# Fitting a nanobody to the strands and tail of a MoaD family protein

How do you grip a surface that mixes exposed backbone, charged side chains and scattered greasy patches? A binder must replace the water on polar groups with suitable partners while covering the nonpolar ones. That is the problem posed by this site on an archaeal MoaD family protein, and our binder is a nanobody.

Target sequence: MIHIQVRVFATLRKYLPAEFTLKIKKGTEIGKLFNLIFNRFPEAKESITSETEKDLYSRYILLKNGRNIVHLEKKKTILEKGDTISIFPPIGGGQLPTVSSF

Starting nanobody: QVQLQESGGGLVQAGGSLRLSCAASGGSYRIIKMGWFRQAPGKEREFVAASNLDNGRTYYADSVRGRFTISRDNAKNTVYLEMNSLKPEDTAVYYCAAKAAGPVDVDVGPVRVFWGQGTQVTVSS

Folding the sequences together gives this model.
């Protein structure tokens, strides 16, 4: 088992803590992350998902240690001990806020 | 609760060196990151350096990169800041900060930030 830190931004903070840790199996792919989050925050699942929504990873922006997963292995990107995963909702213009180093 | 104790501040001449220490206590929480911020009179508190205690990643403000080195001792929950080539503009109160999740061995833990009391660093010209 390993720990990762999850940081959520913007409207996601209505449904999830802004920052929290998850204890996960070593070797877990980031493609499992939303399921792991929803298992702990089932109320957030209804608010974040929709009937027509097929792939949250195509709508949401996910950074692993500041790097967008589209430049890594996408959904197959491996989560590692101590990783910081930042999640941003779809924002019309696609503009990301500045994220602090701490 | 996590308590942070800084030490190692003082007065030093420009070009000199100083080593800060910050020890964390409060065993209910798992400490994820530790770092340093500083605040000069009349200025906002600014980030200096941090270490991720789980994976050893380090982070530095541009103004200190190459002059300051953060290191860690996970067995003691302690971080160190080696400050070299000190300049008068490095004069500030230096605060230790820790990000912690509690309690240990839970599947999900909210993250909190804890602060030390600060230690004065004064660099004279």
């Amino acid at each position: 088992m390993i720990h990762i830190q999850v940081r959520v931004f913007a409207t996601l903070r209505k449904y999830l803590p802004a920052e929290f840790t998850l204890k996960i199996k070593k070797g877990t792919e980031i493609g499992k992350l939303f399921n792991l989050i929803f298992n702990r925050f089932p109320e957030a699942k209804e608010s974040i998902t929709s009937e027509t929504e097929k792939d949250l990873y195509s709508r949401y922006i996910l950074l692993k240690n500041g790097r967008n997963i589209v430049h890594l292995e996408k959904k197959k990107t491996i989560l590692e001990k101590g990783d910081t995963i930042s999640i941003f909702p779809p924002i019309g213009g696609g503009q990301l806020p500045t994220v602090s180093s701490f | 609760q996590v308590q942070l104790q800084e030490s190692g501040g003082g007065l030093v001449q420009a070009g000199g060196s100083l080593r800060l220490s910050c020890a964390a206590s409060g065993g209910s929480y798992r400490i994820i990151k530790m770092g340093w911020f500083r605040q000069a009179p009349g200025k906002e508190r600014e980030f200096v350096a941090a270490s991720n205690l789980d994976n050893g990643r380090t982070y530095y403000a541009d103004s200190v990169r190459g002059r300051f080195t953060i290191s860690r001792d996970n067995a003691k929950n302690t971080v160190y800041l080696e400050m070299n080539s000190l300049k008068p503009e490095d004069t500030a109160v230096y605060y230790c900060a820790a990000k912690a999740a509690g309690p240990v061995d839970v599947d999900v833990g909210p993250v909190r930030v804890f602060w030390g009391q600060g230690t004065q660093v004064t660099v004279s010209s």

Numbering runs sequentially along each chain, not by an antibody scheme. All structures and outcomes here come from computational prediction, and real binding may differ.

At the start, the nanobody's CDR1 loop meets the target's H3, T21 and T84, while CDR2 lies against the loop around target G82. CDR3 pairs with the target strand from E19 to K23. Framework and loop residues together surround F102, the last residue of the target sequence. Each trial mutates the current lead, meaning the best design so far.

## The G82 loop and the pocket around F102

The first trial changes R to T at position 30, A to I at position 50 and N to H at position 55. This variant is predicted to be a far weaker binder than the starting design. Originally, R30 rests on target H3, A50 touches target F102, and N55 hydrogen bonds to the backbone of target G82. The variant has no reliable modelled placement, and with three sites disturbed, no single mutation can be blamed.

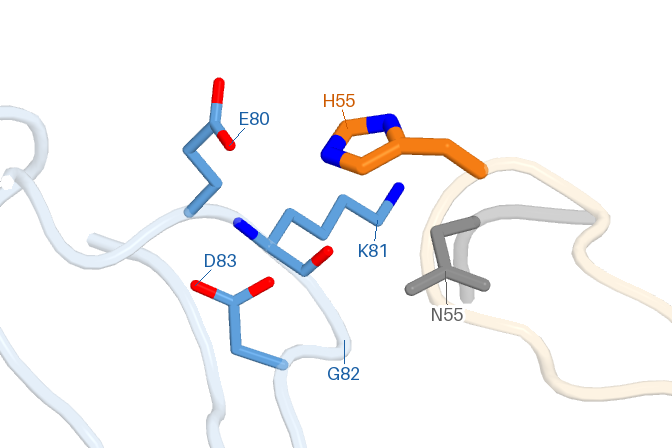
N to H at position 55, overlaid on the earlier pose near target K81, G82 and D83, with the old side chain gray, the new one orange and target residues blue. In every panel, a dashed line is a polar contact in that particular model; the description keeps to bonds found in a majority of the models.

Changing G to M at position 35 should make binding much less tight. The glycine only grazes target F102, and with methionine the complex no longer takes a dependable shape. Glycine has no side chain, so it may be leaving room that the target's ring or the nanobody's own neighbouring residues need.

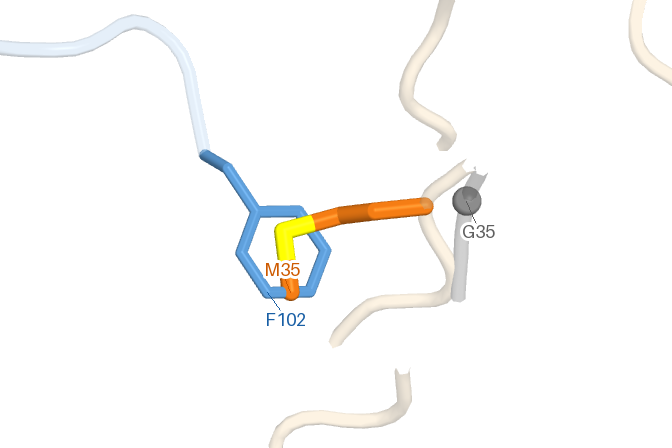
G to M at position 35, overlaid on the earlier pose beside target F102.

Next come I to V at position 32, V to I at position 111 and V to E at position 113. In the model, this variant behaves as an improved binder. Residue 32 shifts from target T21 to Q5, where the nanobody's K33 now also rests, albeit close to the like-charged target R7. I111 keeps the backbone hydrogen bond to target E19 and extends its packing from E19 and F20 to T21. E113 has less contact with target F102 than valine did.

The longer isoleucine plausibly covers the strand better, though the credit cannot be divided. All three mutations carry forward into the current lead.

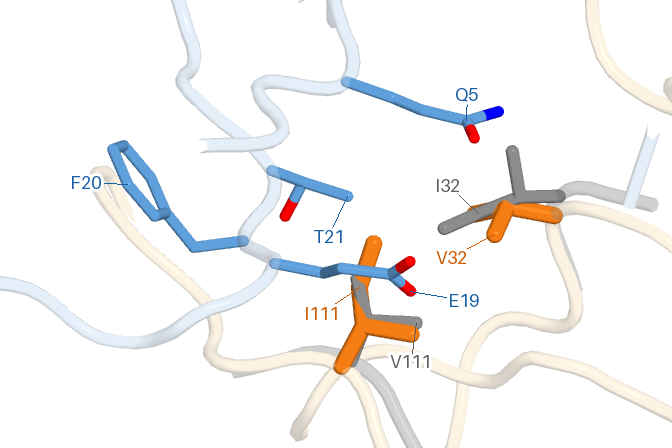
V to I at position 111 and I to V at position 32, with target Q5, E19, F20 and T21.

With A to L at position 50, D to E at position 105 and E to D at position 113, the prediction suggests much poorer binding. L50 still touches target F102, and residue 105 still only brushes target K23. D113, however, sits near the negative target E19, and the nanobody's K99 loses its hydrogen bond to the F102 backbone. Repulsion and the lost bond may outweigh a new backbone hydrogen bond from nanobody V104 to target H3.

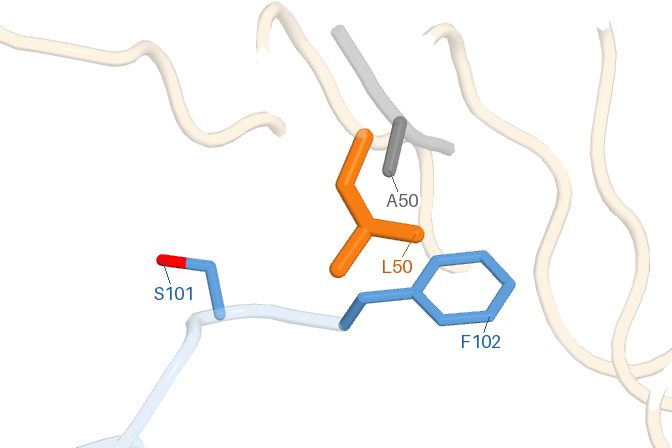
A to L at position 50, beside target S101 and F102.

The next trial combines R to Q at position 30, N to E at position 52 and N to S at position 55. The result is expected to be a much weaker binder than the current lead. Both asparagines had hydrogen bonded to the backbone of target G82, and R30 had lain against target H3. No trustworthy pose emerges. Glutamate cannot donate a hydrogen bond as asparagine does, and serine has less reach, but the loss of R30 could also explain the result.

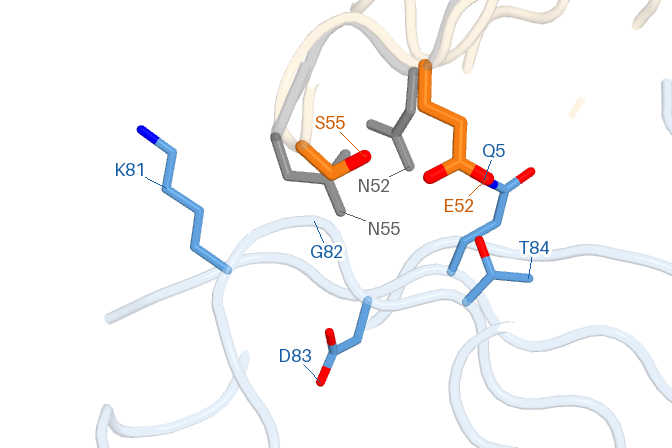
N to E at position 52 and N to S at position 55, near target K81, G82, D83 and T84.

## CDR3 along the target strand

A variant with D to L at position 107 should bind far less tightly. D107 pairs backbone to backbone with target K23, and the leucine version cannot be placed with confidence. Leucine has the same backbone groups, which points to the side chain: an acid probably suits the positive surroundings of target K23 and R40 better than a hydrocarbon does.

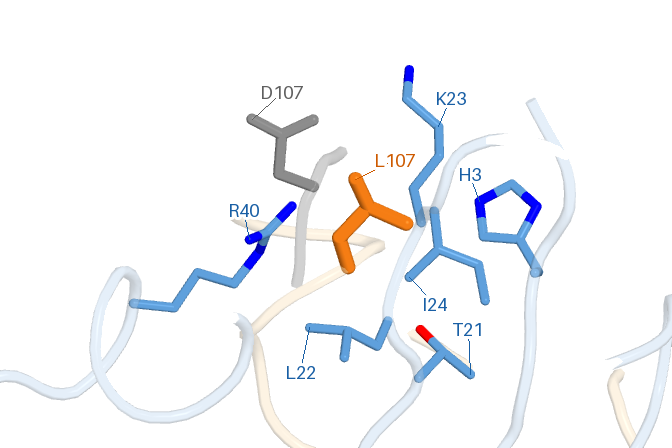
D to L at position 107, overlaid on the earlier pose near target L22, K23 and R40.

With A to D at position 50, Y to F at position 59 and D to E at position 107, the design is modelled as roughly equivalent to the current lead. E107 retains the backbone bond to target K23 and forms a salt bridge with target R40. D50 still touches target F102 and adds hydrogen bonds to its backbone and to S101. F59 rests on S101 as tyrosine did.

Nanobody K33 trades its contact with target Q5 for a hydrogen bond to the S101 backbone, while nanobody F47 loses touch with S101. New polar bonds must pay for the water they displace, which may be why there is no net gain. The current lead stays.

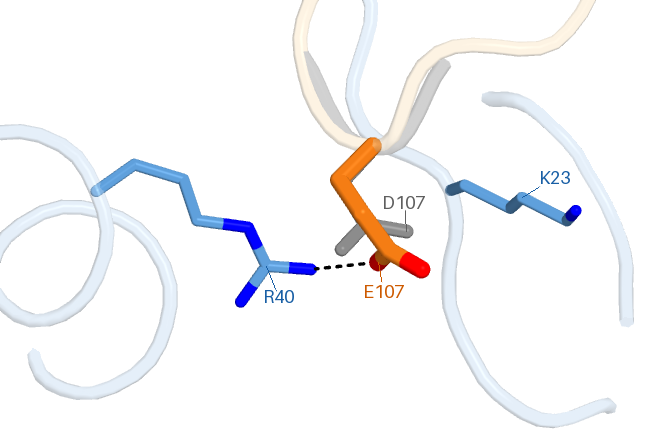
D to E at position 107, with target K23 and R40.

For P to V at position 110, the calculation suggests far poorer binding. Proline makes only glancing contact with target E19 and F20, yet valine leaves the complex without a settled pose. Such light contact does not explain the loss. Proline's ring may instead hold CDR3 in shape between its strand-pairing residues, 109 and 111.

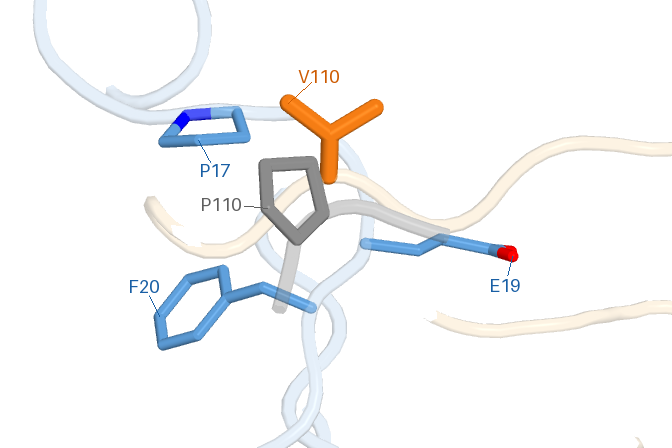
P to V at position 110, overlaid on the earlier pose near target P17, E19 and F20.

## The CDR1 and CDR2 side of the interface

D to V at position 54 gives a binder predicted to be weaker than the current lead. Aspartate touches target G82, whereas valine touches both G82 and K81. Elsewhere, nanobody D107 gains a salt bridge to target K23, and nanobody V108 loses contact with target L22. These shifts offer no clear explanation, though an acid may suit a polar loop near a lysine better than valine does.

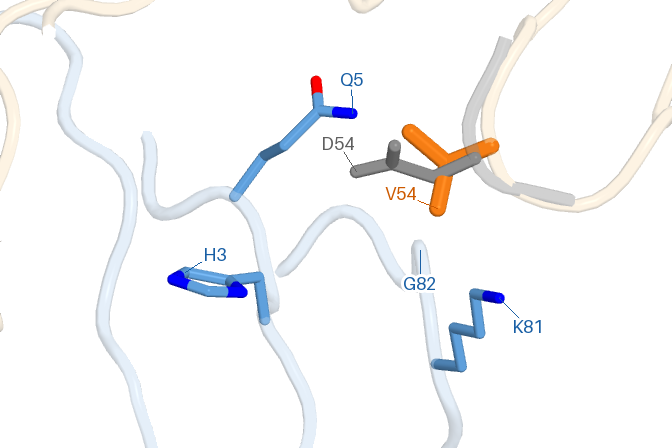
D to V at position 54, with target H3, Q5, K81 and G82.

The variant with R to L at position 30 should bind much less tightly. Arginine lies against target H3, and leucine yields no convincing complex. This time the position is changed alone, so its loss could have been enough to undermine the earlier threonine and glutamine variants. Arginine's reach, or its flat charged tip against the histidine ring, may be what counts.

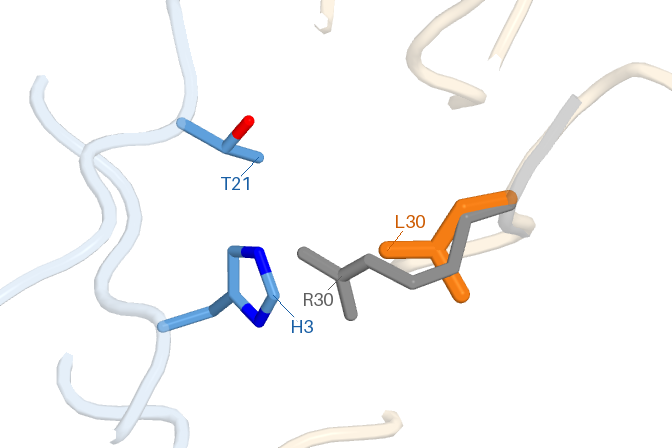
R to L at position 30, overlaid on the earlier pose near target H3 and T21.

Changing R to L at position 57 produces a binder that models as equivalent to the current lead. Leucine rests on target N65 just as arginine did, although nanobody V108 slips off target L22. This contact apparently has no need for a positive charge. With nothing gained, the mutation is not kept.

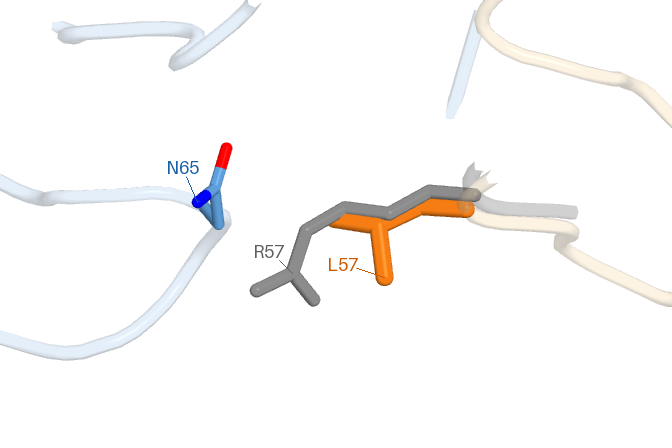
R to L at position 57, beside target N65.

For K to M at position 33, G to Y at position 35 and R to F at position 57, the model suggests much poorer binding. In the current lead, K33 touches target Q5 and hydrogen bonds to target T84, G35 skims target F102, and R57 meets target N65. The variant finds no reliable pose. Methionine removes a like charge near target R7 but cannot supply lysine's hydrogen bond, and tyrosine adds bulk where methionine already fared badly.

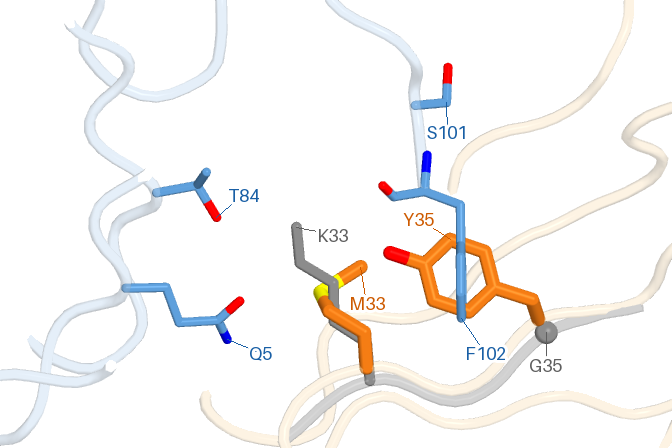
K to M at position 33 and G to Y at position 35, overlaid on the earlier pose near target Q5, T84, S101 and F102.

Another trial brings V to F at position 32, N to S at position 52 and G to P at position 109. This is expected to be a far weaker binder. V32 had touched target Q5, N52 had bonded to the target G82 backbone, and G109 had paired with the backbone of target T21. The new arrangement is too uncertain to read. Proline lacks the backbone NH used in strand pairing, making it a reasonable suspect, though the other mutations may contribute.

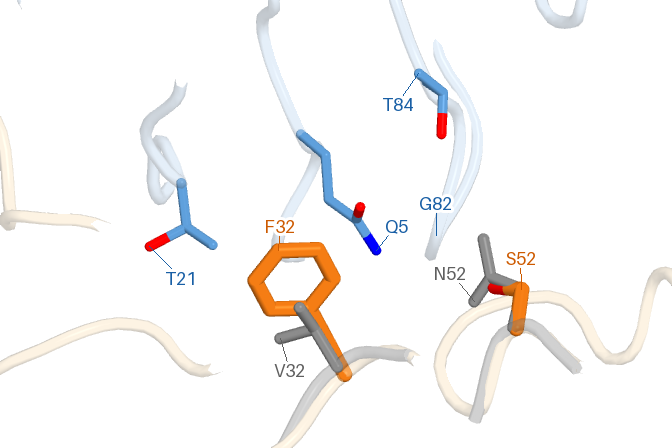
V to F at position 32 and N to S at position 52, overlaid on the earlier pose near target Q5, T21, G82 and T84.

## The base of CDR3 and the target's tail

Together, G to L at position 35, A to P at position 101 and V to I at position 106 should loosen binding greatly. L35 presses on target F102 where glycine hardly reached, but the nanobody's F37 loses that ring and its F47 loses target S101. Nanobody P101 keeps alanine's contact with target T21, while I106 gives up valine's faint contacts with target H3 and K23.

New contacts from nanobody Y59 to F102 and from D107 to H3 evidently do not compensate. Leucine may be displacing the target's tail, consistent with the other enlargements at position 35.

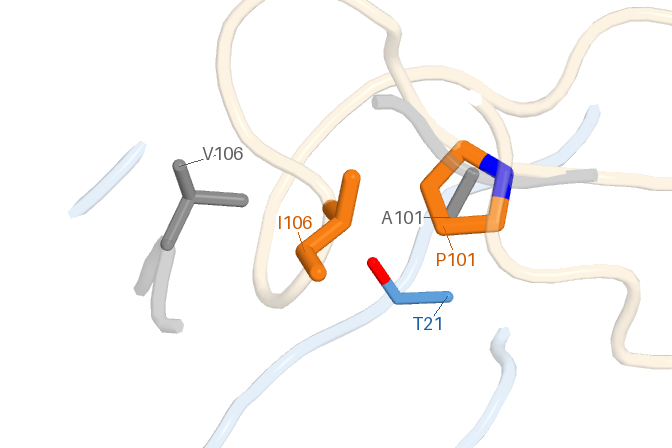
A to P at position 101 and V to I at position 106, with target T21.

With A to P at position 98, the nanobody behaves in the model as a severely compromised binder. Alanine scarcely touches target F102, and proline gives no credible pose. The cause may lie within the nanobody: proline could distort the strand leading into CDR3, between A97 and K99, which both contact F102.

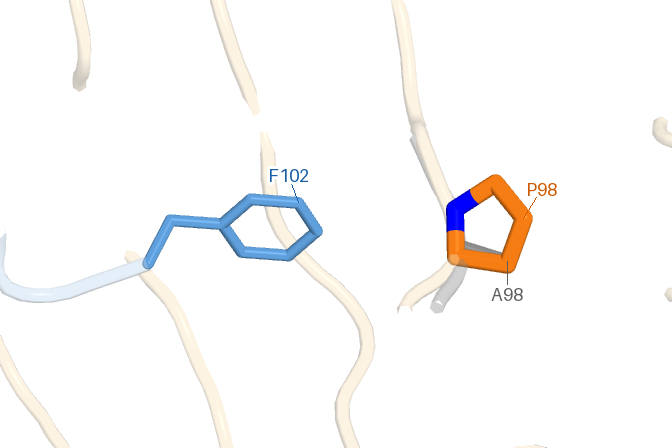
A to P at position 98, overlaid on the earlier pose near target F102.

Combining G to R at position 35, A to H at position 50 and P to S at position 110 points to far poorer predicted binding. The small residues at 35 and 50 had bordered target F102, and P110 had brushed target E19 and F20. No dependable complex forms in the model. Crowding around F102 and a looser CDR3 are both plausible, and this trial cannot separate them.

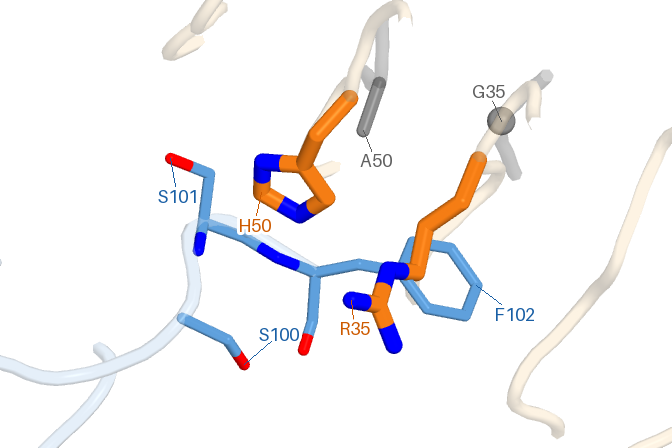
A to H at position 50 and G to R at position 35, overlaid on the earlier pose near target S100, S101 and F102.

## The strand-pairing segment and the CDR loops

I to E at position 111 makes a binder predicted to be much weaker than the current lead. Isoleucine bonds to the backbone of target E19 and covers E19, F20 and T21. With glutamate, the pose becomes unreliable. The mutation likely strips away useful nonpolar packing while bringing a negative charge next to E19.

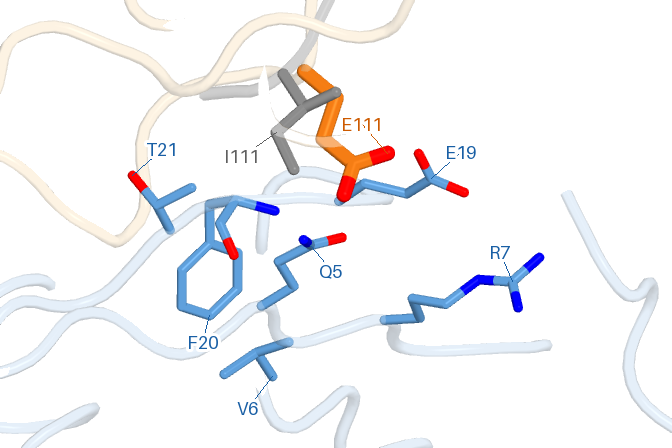
I to E at position 111, overlaid on the earlier pose near target R7, E19, F20 and T21.

The variant with G to V at position 109 should bind more tightly than the current lead. Valine preserves glycine's backbone hydrogen bonds with target T21, and nanobody V108 loses contact with target L22, so the contacts do not explain the gain. Valine favors an extended backbone and may prepare the loop for strand pairing while keeping the NH that proline lacks. This mutation joins the current lead.

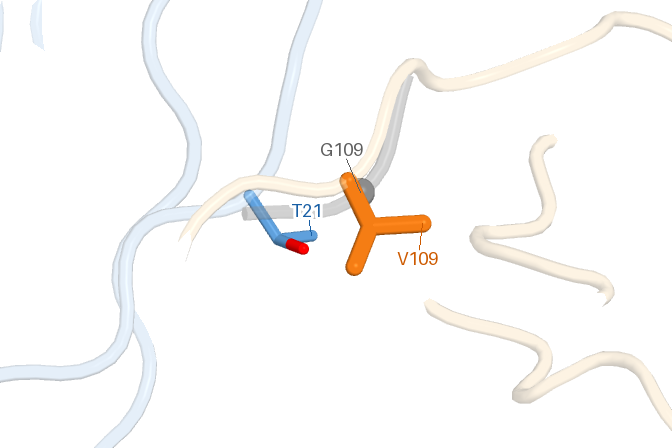
G to V at position 109, beside target T21.

With S to T at position 28, P to I at position 103 and V to T at position 104, the nanobody is modelled as an equivalent binder. None of these positions holds a steady contact with the target before or after. Target K23 loses its salt bridge with nanobody D105 and gains packing from D107. These sites seem tolerant of such changes, and the current lead stays.

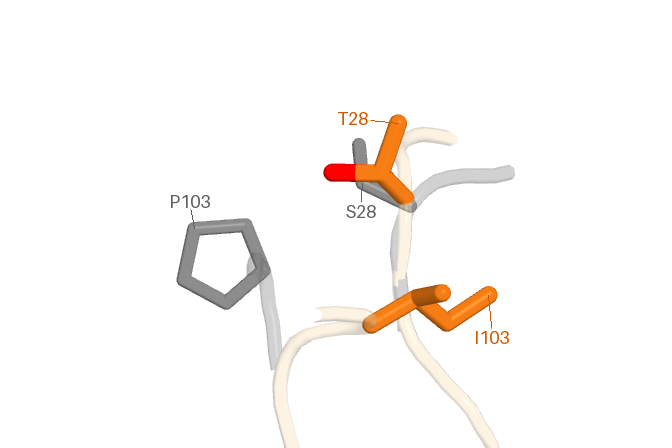
S to T at position 28 and P to I at position 103, with no target residue close enough to be drawn.

## What the target asks of a binder

The best design overall carries I to V at position 32, G to V at position 109, V to I at position 111 and V to E at position 113. It is predicted to bind better than the starting nanobody, with a confidently modelled interface.

Final nanobody: QVQLQESGGGLVQAGGSLRLSCAASGGSYRIVKMGWFRQAPGKEREFVAASNLDNGRTYYADSVRGRFTISRDNAKNTVYLEMNSLKPEDTAVYYCAAKAAGPVDVDVVPIREFWGQGTQVTVSS

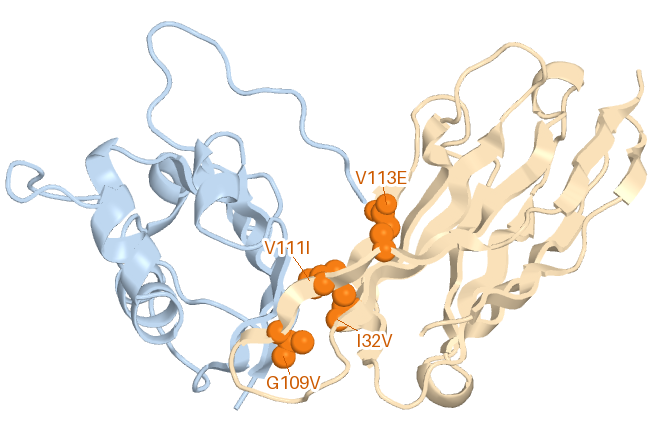
The final complex, with the target pale blue, the nanobody pale orange and the side chains that differ from the start as orange spheres.

Along the target strand from E19 to K23, the predictions favor a CDR3 that pairs through its backbone at positions 107, 109 and 111. They favor valine at 109, proline at 110 and a branched hydrophobic residue at 111, with nanobody V108 covering target F20, R40 and F41. Position 107 suits an acid, which can form a salt bridge with target R40.

Around target F102, they favor a pocket lined by the nanobody's F37, F47, A97 and K99, with glycine left at 35. Alanine suits position 50, and aspartate is tolerated there in combination with other changes. On the remaining side, they favor nanobody R30 against target H3 and D54 beside target G82. The hydrogen bonds from nanobody K33, N52 and N55 look worth preserving, though none is tested alone.

The predictions argue against bulk at position 35, leucine at 30 or 107, an acid at 111, and proline at 98 or probably 109. Light contact is no guarantee that a residue is free to change: some of the largest predicted losses come at positions that hardly touch the target.